The target is the NIF system FeS cluster assembly NifU C-terminal domain-containing protein from Bacteroidota.

Target sequence: MLERIETALEKIRPFLIADGGNVRVLEVTEDMVVKLELEGACESCPMSHMTMKAGIEEAIKRDIPEVKEVIAVNVAEA

Starting antibody Fv, numbered sequentially along each chain: VH: QVELVQSGAEVKKPGESLKISCKGSGYIFVLVYHGWVRQAPGKGLEWMGIIFSVINDTRYSPSFQGQVTISADKSISTAYLQWSSLKASDTAMYYCATLLIYRGALAYWGQGTLVTVSS VL: DIALTQPASVSGSPGQSITISCTGTSSDVGRLKFVSWYQQHPGKAPKLMIYDVSKRASGVSNRFSGSKSGNTASLTISGLQAEDEADYYCSSWDSSLYKGVFGGGTKLTVL

Folding the sequences together gives this model.
Amino acid sequence: MLERIETALEKIRPFLIADGGNVRVLEVTEDMVVKLELEGACESCPMSHMTMKAGIEEAIKRDIPEVKEVIAVNVAEA
Amino acid sequence: QVELVQSGAEVKKPGESLKISCKGSGYIFVLVYHGWVRQAPGKGLEWMGIIFSVINDTRYSPSFQGQVTISADKSISTAYLQWSSLKASDTAMYYCATLLIYRGALAYWGQGTLVTVSS
Amino acid sequence: DIALTQPASVSGSPGQSITISCTGTSSDVGRLKFVSWYQQHPGKAPKLMIYDVSKRASGVSNRFSGSKSGNTASLTISGLQAEDEADYYCSSWDSSLYKGVFGGGTKLTVL
């Protein structure tokens, strides 16, 4: 499963890098929760992280429907 | 290959409604902000607003707030620009483009949709 | 908020270098952190040429370069060619407010 997540992220990374950002996987849980850290130009901009996390989650779930949730550990939760 | 294809030219009368479209392909639509840009005949470019389709994060330039509606349908990778009641002053070319949100760069552009509003 | 001033027109001869200016009307010198430049030929959509002040977009000739000094961004076109004749727009971006503005545009004529 981790290999499939990394493969999906490699498809996503060019779009993030083009805009000055990046992402790394911290953990994939047994319950299929993917924990990420968002990196780059908007580290001080929480709204951009929440927006980008939502887009990353949608893209991952379209490629890997088994993923239950994506959590960005450096994004404020509601 | 990134491509934005806009709906065809429109000829309308004042007071009519209109919804024009911008369909994206060759990229991951849900990871990208999209922007709308107006160009009145013989005039310069104007930012109208932007959208991020996953959460409908929509932001308008002040001159366009309340004048148009920006929306998207992520299931068909399409952004929209809509008027409830057109004015003659809405006559312009309208472009959609992909936006690098942190850099503020409009990287890939649609071909434009000419909207003509006349009596 | 910022407004961008460009000259209405510039001209040059083939082979020369020309520079198009883009000046902020605010006294905030730091507001030109994110500047992009667009080329528009008649009847065509704009094309991104330069972003982040000085970075060329993919496929853009190295004859195009961007720079900034104080509150003025500049686009320089070296080795001017007939096909460079177009309208050029600068744009600045406030990444904290998600707010962009275009300059008024500059018509480049190649004589």

All structures and binding effects here come from computation, not experiment.

The first mutant carries VH I28→Y in CDR-H1, where isoleucine rests against target I12 and F15. The predicted effect is neutral, and the starting design remains the incumbent. Tyrosine keeps target I12, trades F15 for K11 and A59, and hydrogen-bonds to D63, so gains and losses may cancel.

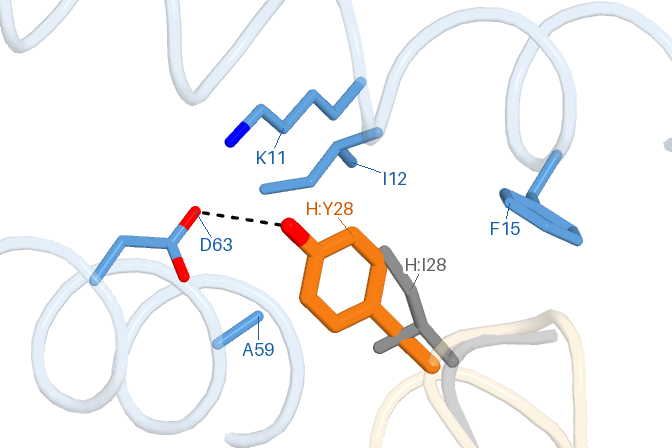
VH I28→Y, with the old side chain in gray, the new one in orange, and target K11, I12, F15, A59 and D63 in blue. Each close-up shows one of several predicted models, with close polar atoms joined by dashes; only those that persist from model to model count as bonds in the text.

VH L100→I + VL Y98→F alters a CDR-H3 leucine lying against target A18 and D19, and a CDR-L3 tyrosine hydrogen-bonded to target S48. This mutant scores far below the incumbent and cannot be placed reliably on the target. Phenylalanine lacks the hydrogen-bonding hydroxyl, and isoleucine branches closer to the backbone than leucine. Either could be responsible.

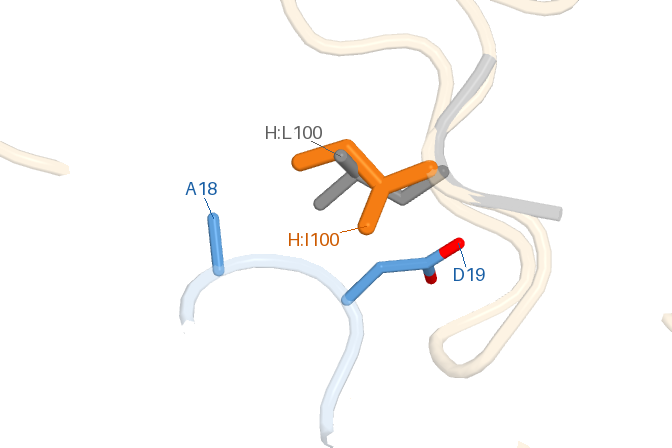
VH L100→I, overlaid on the incumbent's pose beside target A18 and D19.

In VH I101→V + VH R103→K, both original CDR-H3 residues make backbone hydrogen bonds to target D19, and the arginine also bonds to the backbone of target A18. The pair is predicted to bind far more weakly, with no dependable binding geometry. Both swaps are conservative, which suggests that at least one position has exacting requirements.

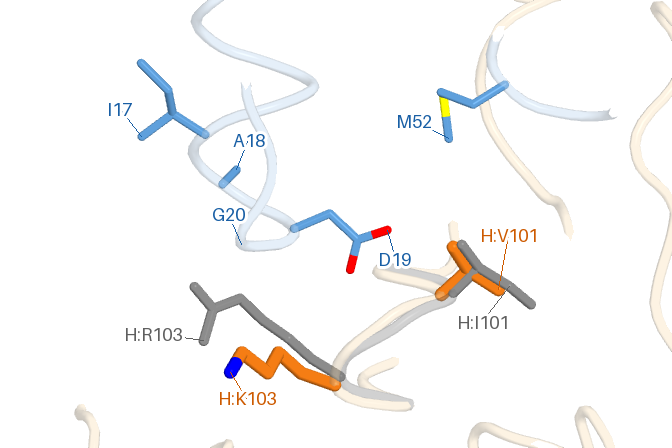
VH I101→V + VH R103→K, overlaid on the incumbent's pose near target I17, A18, D19, G20 and M52.

VH L100→W enlarges the side chain that meets target A18 and D19. The predicted effect is positive, and this mutant becomes the incumbent. Tryptophan keeps the same partners, while VH I101 gains contact with target S48, and VH Y102 reaches target G21 and hydrogen-bonds to H49. The broad indole ring may seat the whole loop more favorably.

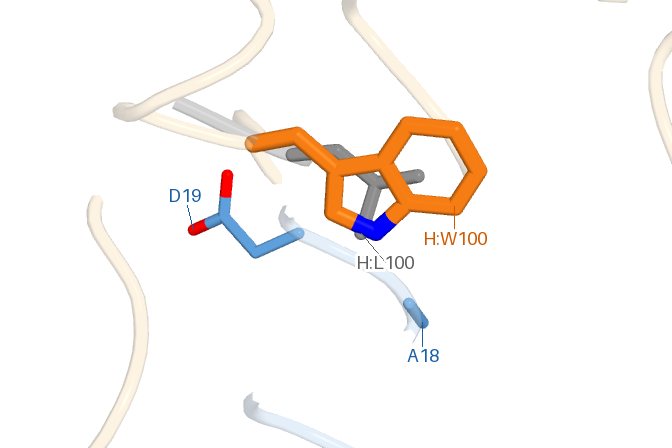
VH L100→W beside target A18 and D19.

Next door, VH I101→M replaces a residue that touches target S48 and makes a backbone hydrogen bond to D19. The mutant underperforms by a wide margin in silico. The backbone bond survives, but the packing on target S48 is gone, and VH Y102 loses target G21, H49 and M52 while picking up A41 and the S48 backbone. Isoleucine's particular shape probably braces the loop in a way that flexible methionine cannot.

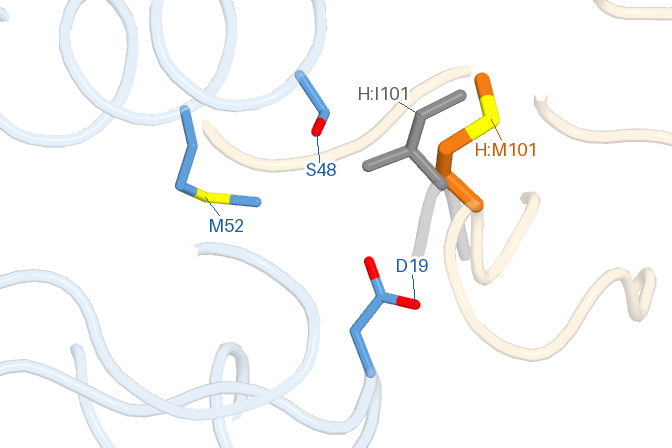
VH I101→M with target D19, S48 and M52.

VH V54→L + VH R103→N changes a CDR-H2 valine that sits on target A54 and E58, along with the arginine that now engages target I17, A18 and D19. The predicted effect is strongly negative, and no convincing complex emerges. Leucine may crowd the target helix, or asparagine may be too short to replace arginine, but the pairing leaves this unresolved.

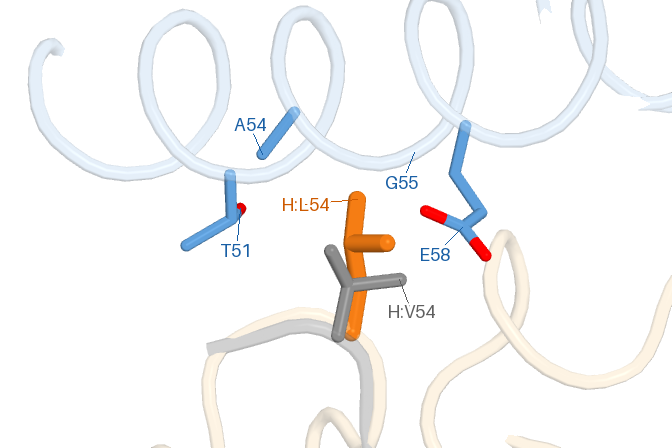
VH V54→L, superimposed on the incumbent's pose near target T51, A54, G55 and E58.

VH R103→K on its own keeps the positive charge of the residue that hydrogen-bonds to the backbone of target I17 and A18 and lies against D19. It is predicted to bind far worse, and its placement is uncertain. Charge alone therefore seems insufficient. Arginine's flat guanidinium group can bridge neighboring backbone carbonyls in a geometry that lysine's amine is unlikely to match.

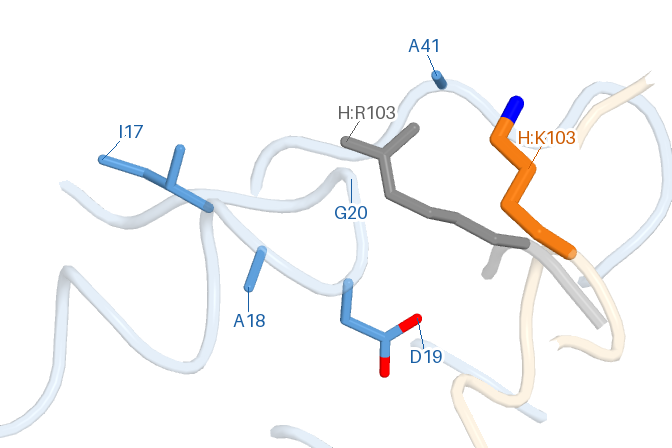
VH R103→K, overlaid on the incumbent's pose with target I17, A18, D19, G20 and A41.

VH W100→I puts a smaller, aliphatic residue in place of the ring covering target A18 and D19. The mutant scores far below the incumbent and yields no trustworthy pose. Since leucine supports a defined complex here, the likely trouble is isoleucine's branching next to the backbone, in addition to the lost surface.

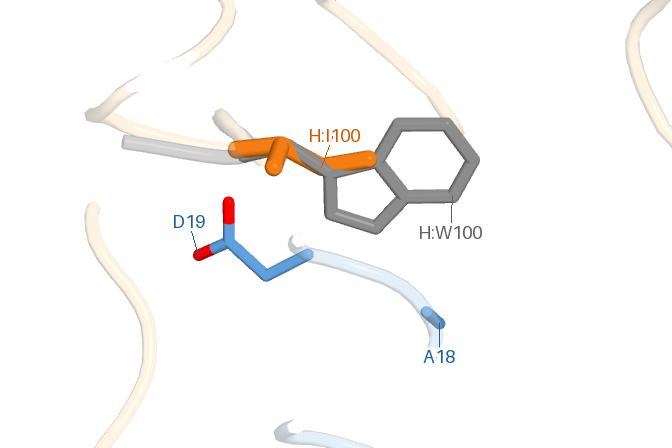
VH W100→I, superimposed on the incumbent's pose beside target A18 and D19.

VL S96→H changes a CDR-L3 serine that has no persistent contact with the target. Predicted binding is about the same, so the swap is not kept. Histidine reaches target S44, but this apparently peripheral contact seems to add little.

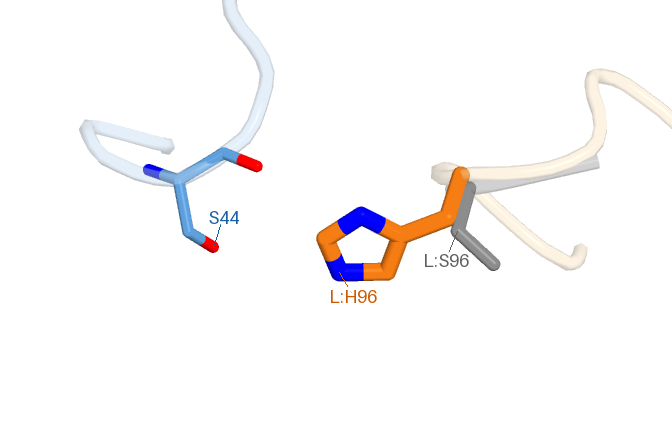
VL S96→H next to target S44.

VH R103→P places a proline where arginine holds the target's I17 to D19 stretch. The predicted effect is heavily negative, with no reliable bound arrangement. Proline has neither the guanidinium group nor a backbone NH, and it restricts the backbone, so it probably costs both hydrogen bonds and loop shape.

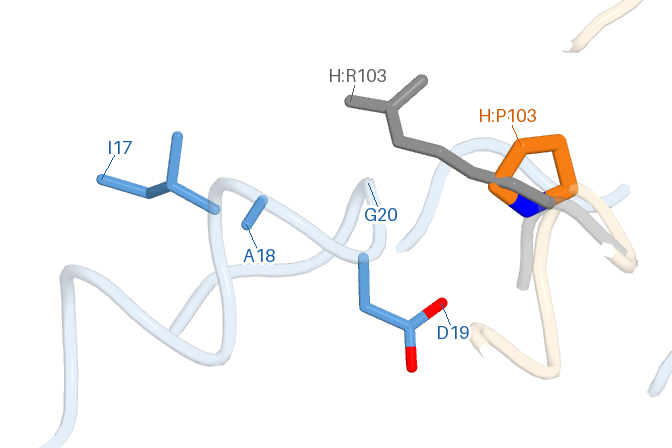
VH R103→P, overlaid on the incumbent's pose near target I17, A18, D19 and G20.

VL R31→N removes a positive charge from a CDR-L1 position with no lasting hold on the target. This mutant outperforms the incumbent in silico and replaces it. Asparagine makes no consistent contact either, although VH I101 gains packing against target T51 and M52, and framework residue VH K74 against target E58. The benefit appears indirect, and the contacts do not reveal its cause.

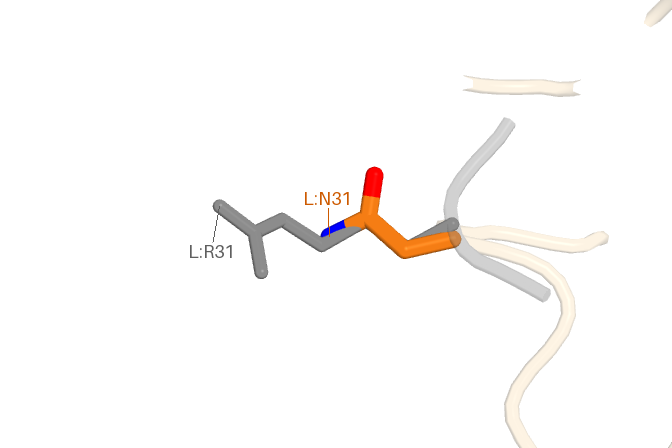
VL R31→N, with no target residue near enough to be drawn.

VH V54→F introduces an aromatic ring where valine meets target A54 and E58. It is predicted to bind much more weakly. The antibody adopts a different pose, with the phenylalanine against target K11, I12, F15 and A59. The original site probably lacks room for so large a side chain.

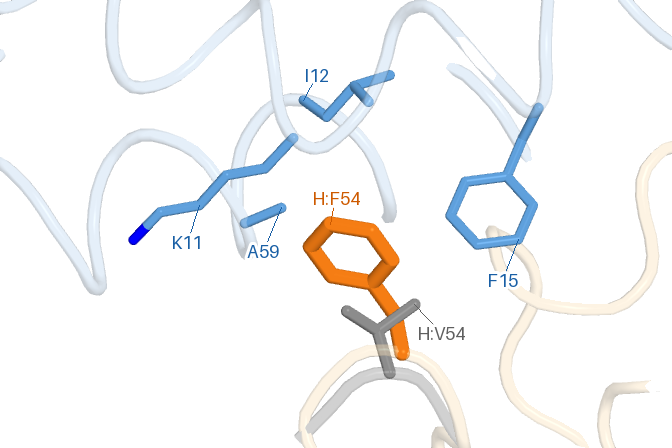
VH V54→F with target K11, I12, F15 and A59, the incumbent overlaid on the mutant's pose.

VH Y27→F + VH I28→P alters adjacent CDR-H1 residues, both touching target F15 and the second also touching I12. The mutant is predicted to bind more tightly, and both swaps pass into the incumbent. The new residues keep those partners, and VH K74 gains contact with target R62. Phenylalanine may suit the nonpolar patch, and proline may stiffen the loop in a useful shape, but neither can be credited separately.

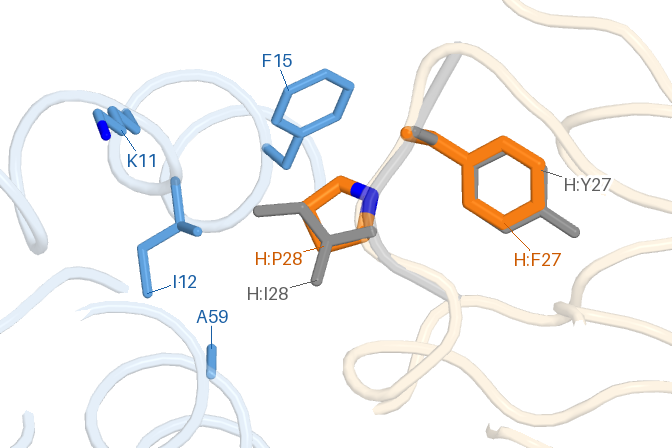
VH Y27→F + VH I28→P beside target K11, I12, F15 and A59.

VH L31→S + VH V54→M replaces a CDR-H1 leucine nestled against target I12, G55 and I56, and the valine on target A54 and E58. The combination scores far below the incumbent, and its position on the target is unresolved. Serine would give up hydrophobic packing between target helices, while methionine may be too long for the valine's site. Either or both could matter.

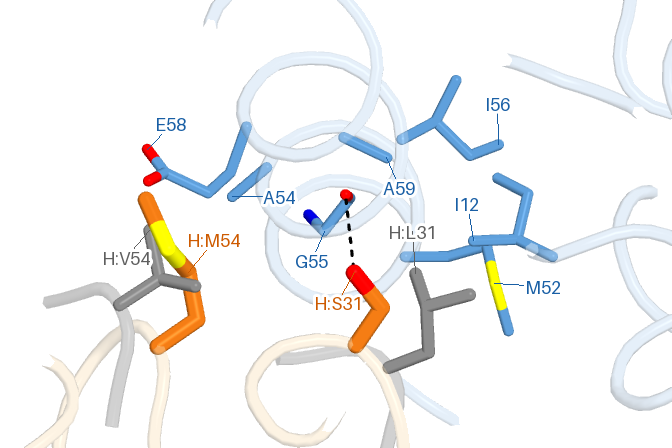
VH L31→S + VH V54→M with target I12, M52, A54, G55, I56, E58 and A59.

In VH I101→L + VL K33→R, the original isoleucine contacts target D19, S48, T51 and M52, while the CDR-L1 lysine only grazes target C42. The mutant underperforms severely in silico. Leucine retains the isoleucine's partners, and arginine finds no stable one. Elsewhere, VH Y33 loses its hydrogen bond to target T51 and VH K74 its packing on target R62, while VH F52 gains target G55. A subtle shift in seating is possible, but these changes hardly explain so large a drop or show which swap causes it.

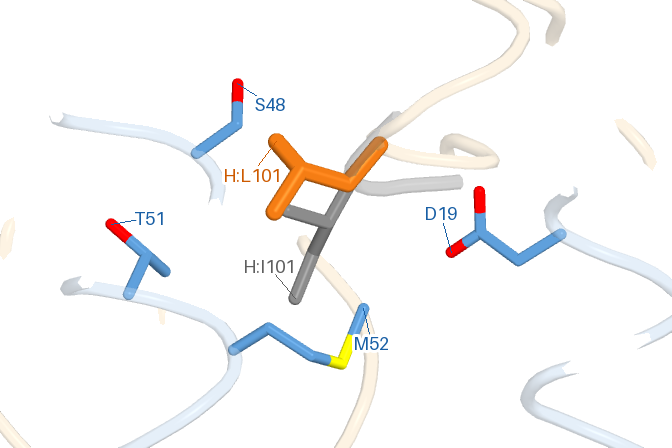
VH I101→L among target D19, S48, T51 and M52.

VH Y102→N + VL S95→Y changes a CDR-H3 tyrosine that spans target D19, G21, G40, S48 and M52 and hydrogen-bonds to H49, plus a CDR-L3 serine that brushes target C45 and S48. The predicted effect is negative, so the incumbent stands. Asparagine bonds to target D19 and S48 and touches C42, the new tyrosine meets target C45, and VH R103 loses its backbone bond to target D19. The new contacts probably fail to replace the old ring's broad coverage, though neither swap is tested alone.

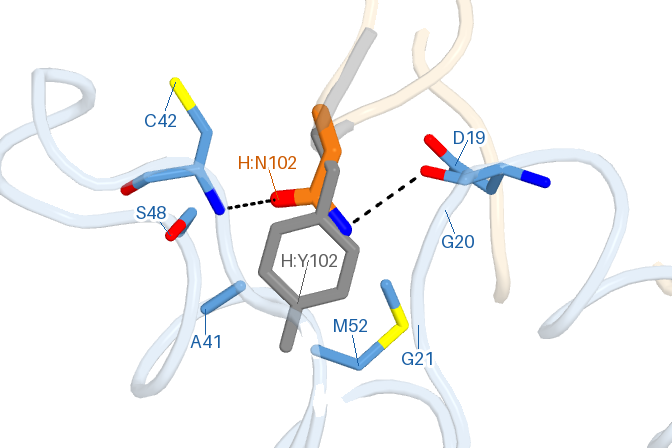
VH Y102→N with target D19, G20, G21, A41, C42, S48 and M52.

The best design overall carries VH Y27→F + VH I28→P + VH L100→W + VL R31→N. It is predicted to bind far better than the starting design, with a confidently modelled interface.

Its sequence: VH: QVELVQSGAEVKKPGESLKISCKGSGFPFVLVYHGWVRQAPGKGLEWMGIIFSVINDTRYSPSFQGQVTISADKSISTAYLQWSSLKASDTAMYYCATLWIYRGALAYWGQGTLVTVSS VL: DIALTQPASVSGSPGQSITISCTGTSSDVGNLKFVSWYQQHPGKAPKLMIYDVSKRASGVSNRFSGSKSGNTASLTISGLQAEDEADYYCSSWDSSLYKGVFGGGTKLTVL

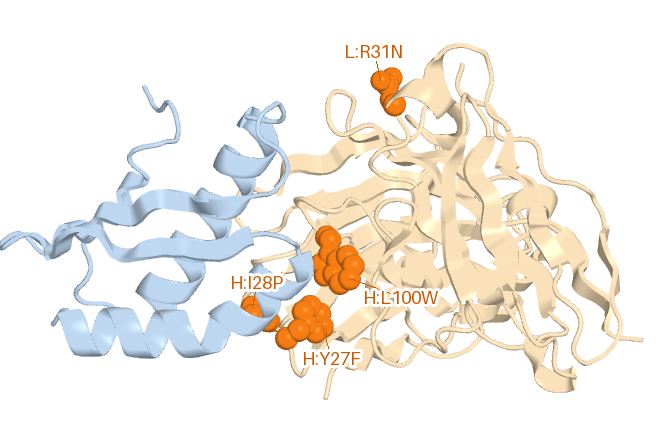
The whole final complex, with the target in pale blue, the antibody in pale orange and the side chains that differ from the start as orange spheres.

Against this target, the predictions favor an interface carried by VH, with CDR-H3 making backbone hydrogen bonds to target D19. They prefer a broad aromatic ring at VH 100 over target A18 and D19, and isoleucine at VH 101 against target S48, T51 and M52. Arginine at VH 103 engages the target backbone at A18, and tyrosine at VH 102 appears useful for its wide packing and its bond to target H49.

Along the target helices, the predictions favor close-fitting nonpolar side chains: VH F27 and P28 on the target's I12 and F15 patch, VH L31 against target I12, G55 and I56, and a compact valine at VH 54 by target A54 and E58. VH Y33 adds a hydrogen bond to target T51. VL contributes little direct contact beyond Y98 on target M47, yet asparagine is preferred to arginine at VL 31.

The single swaps argue against isoleucine at VH 100, methionine at VH 101, lysine or proline at VH 103, and a bulky ring at VH 54. Within CDR-H3, even a swap that preserves charge or hydrophobicity can carry a large predicted cost.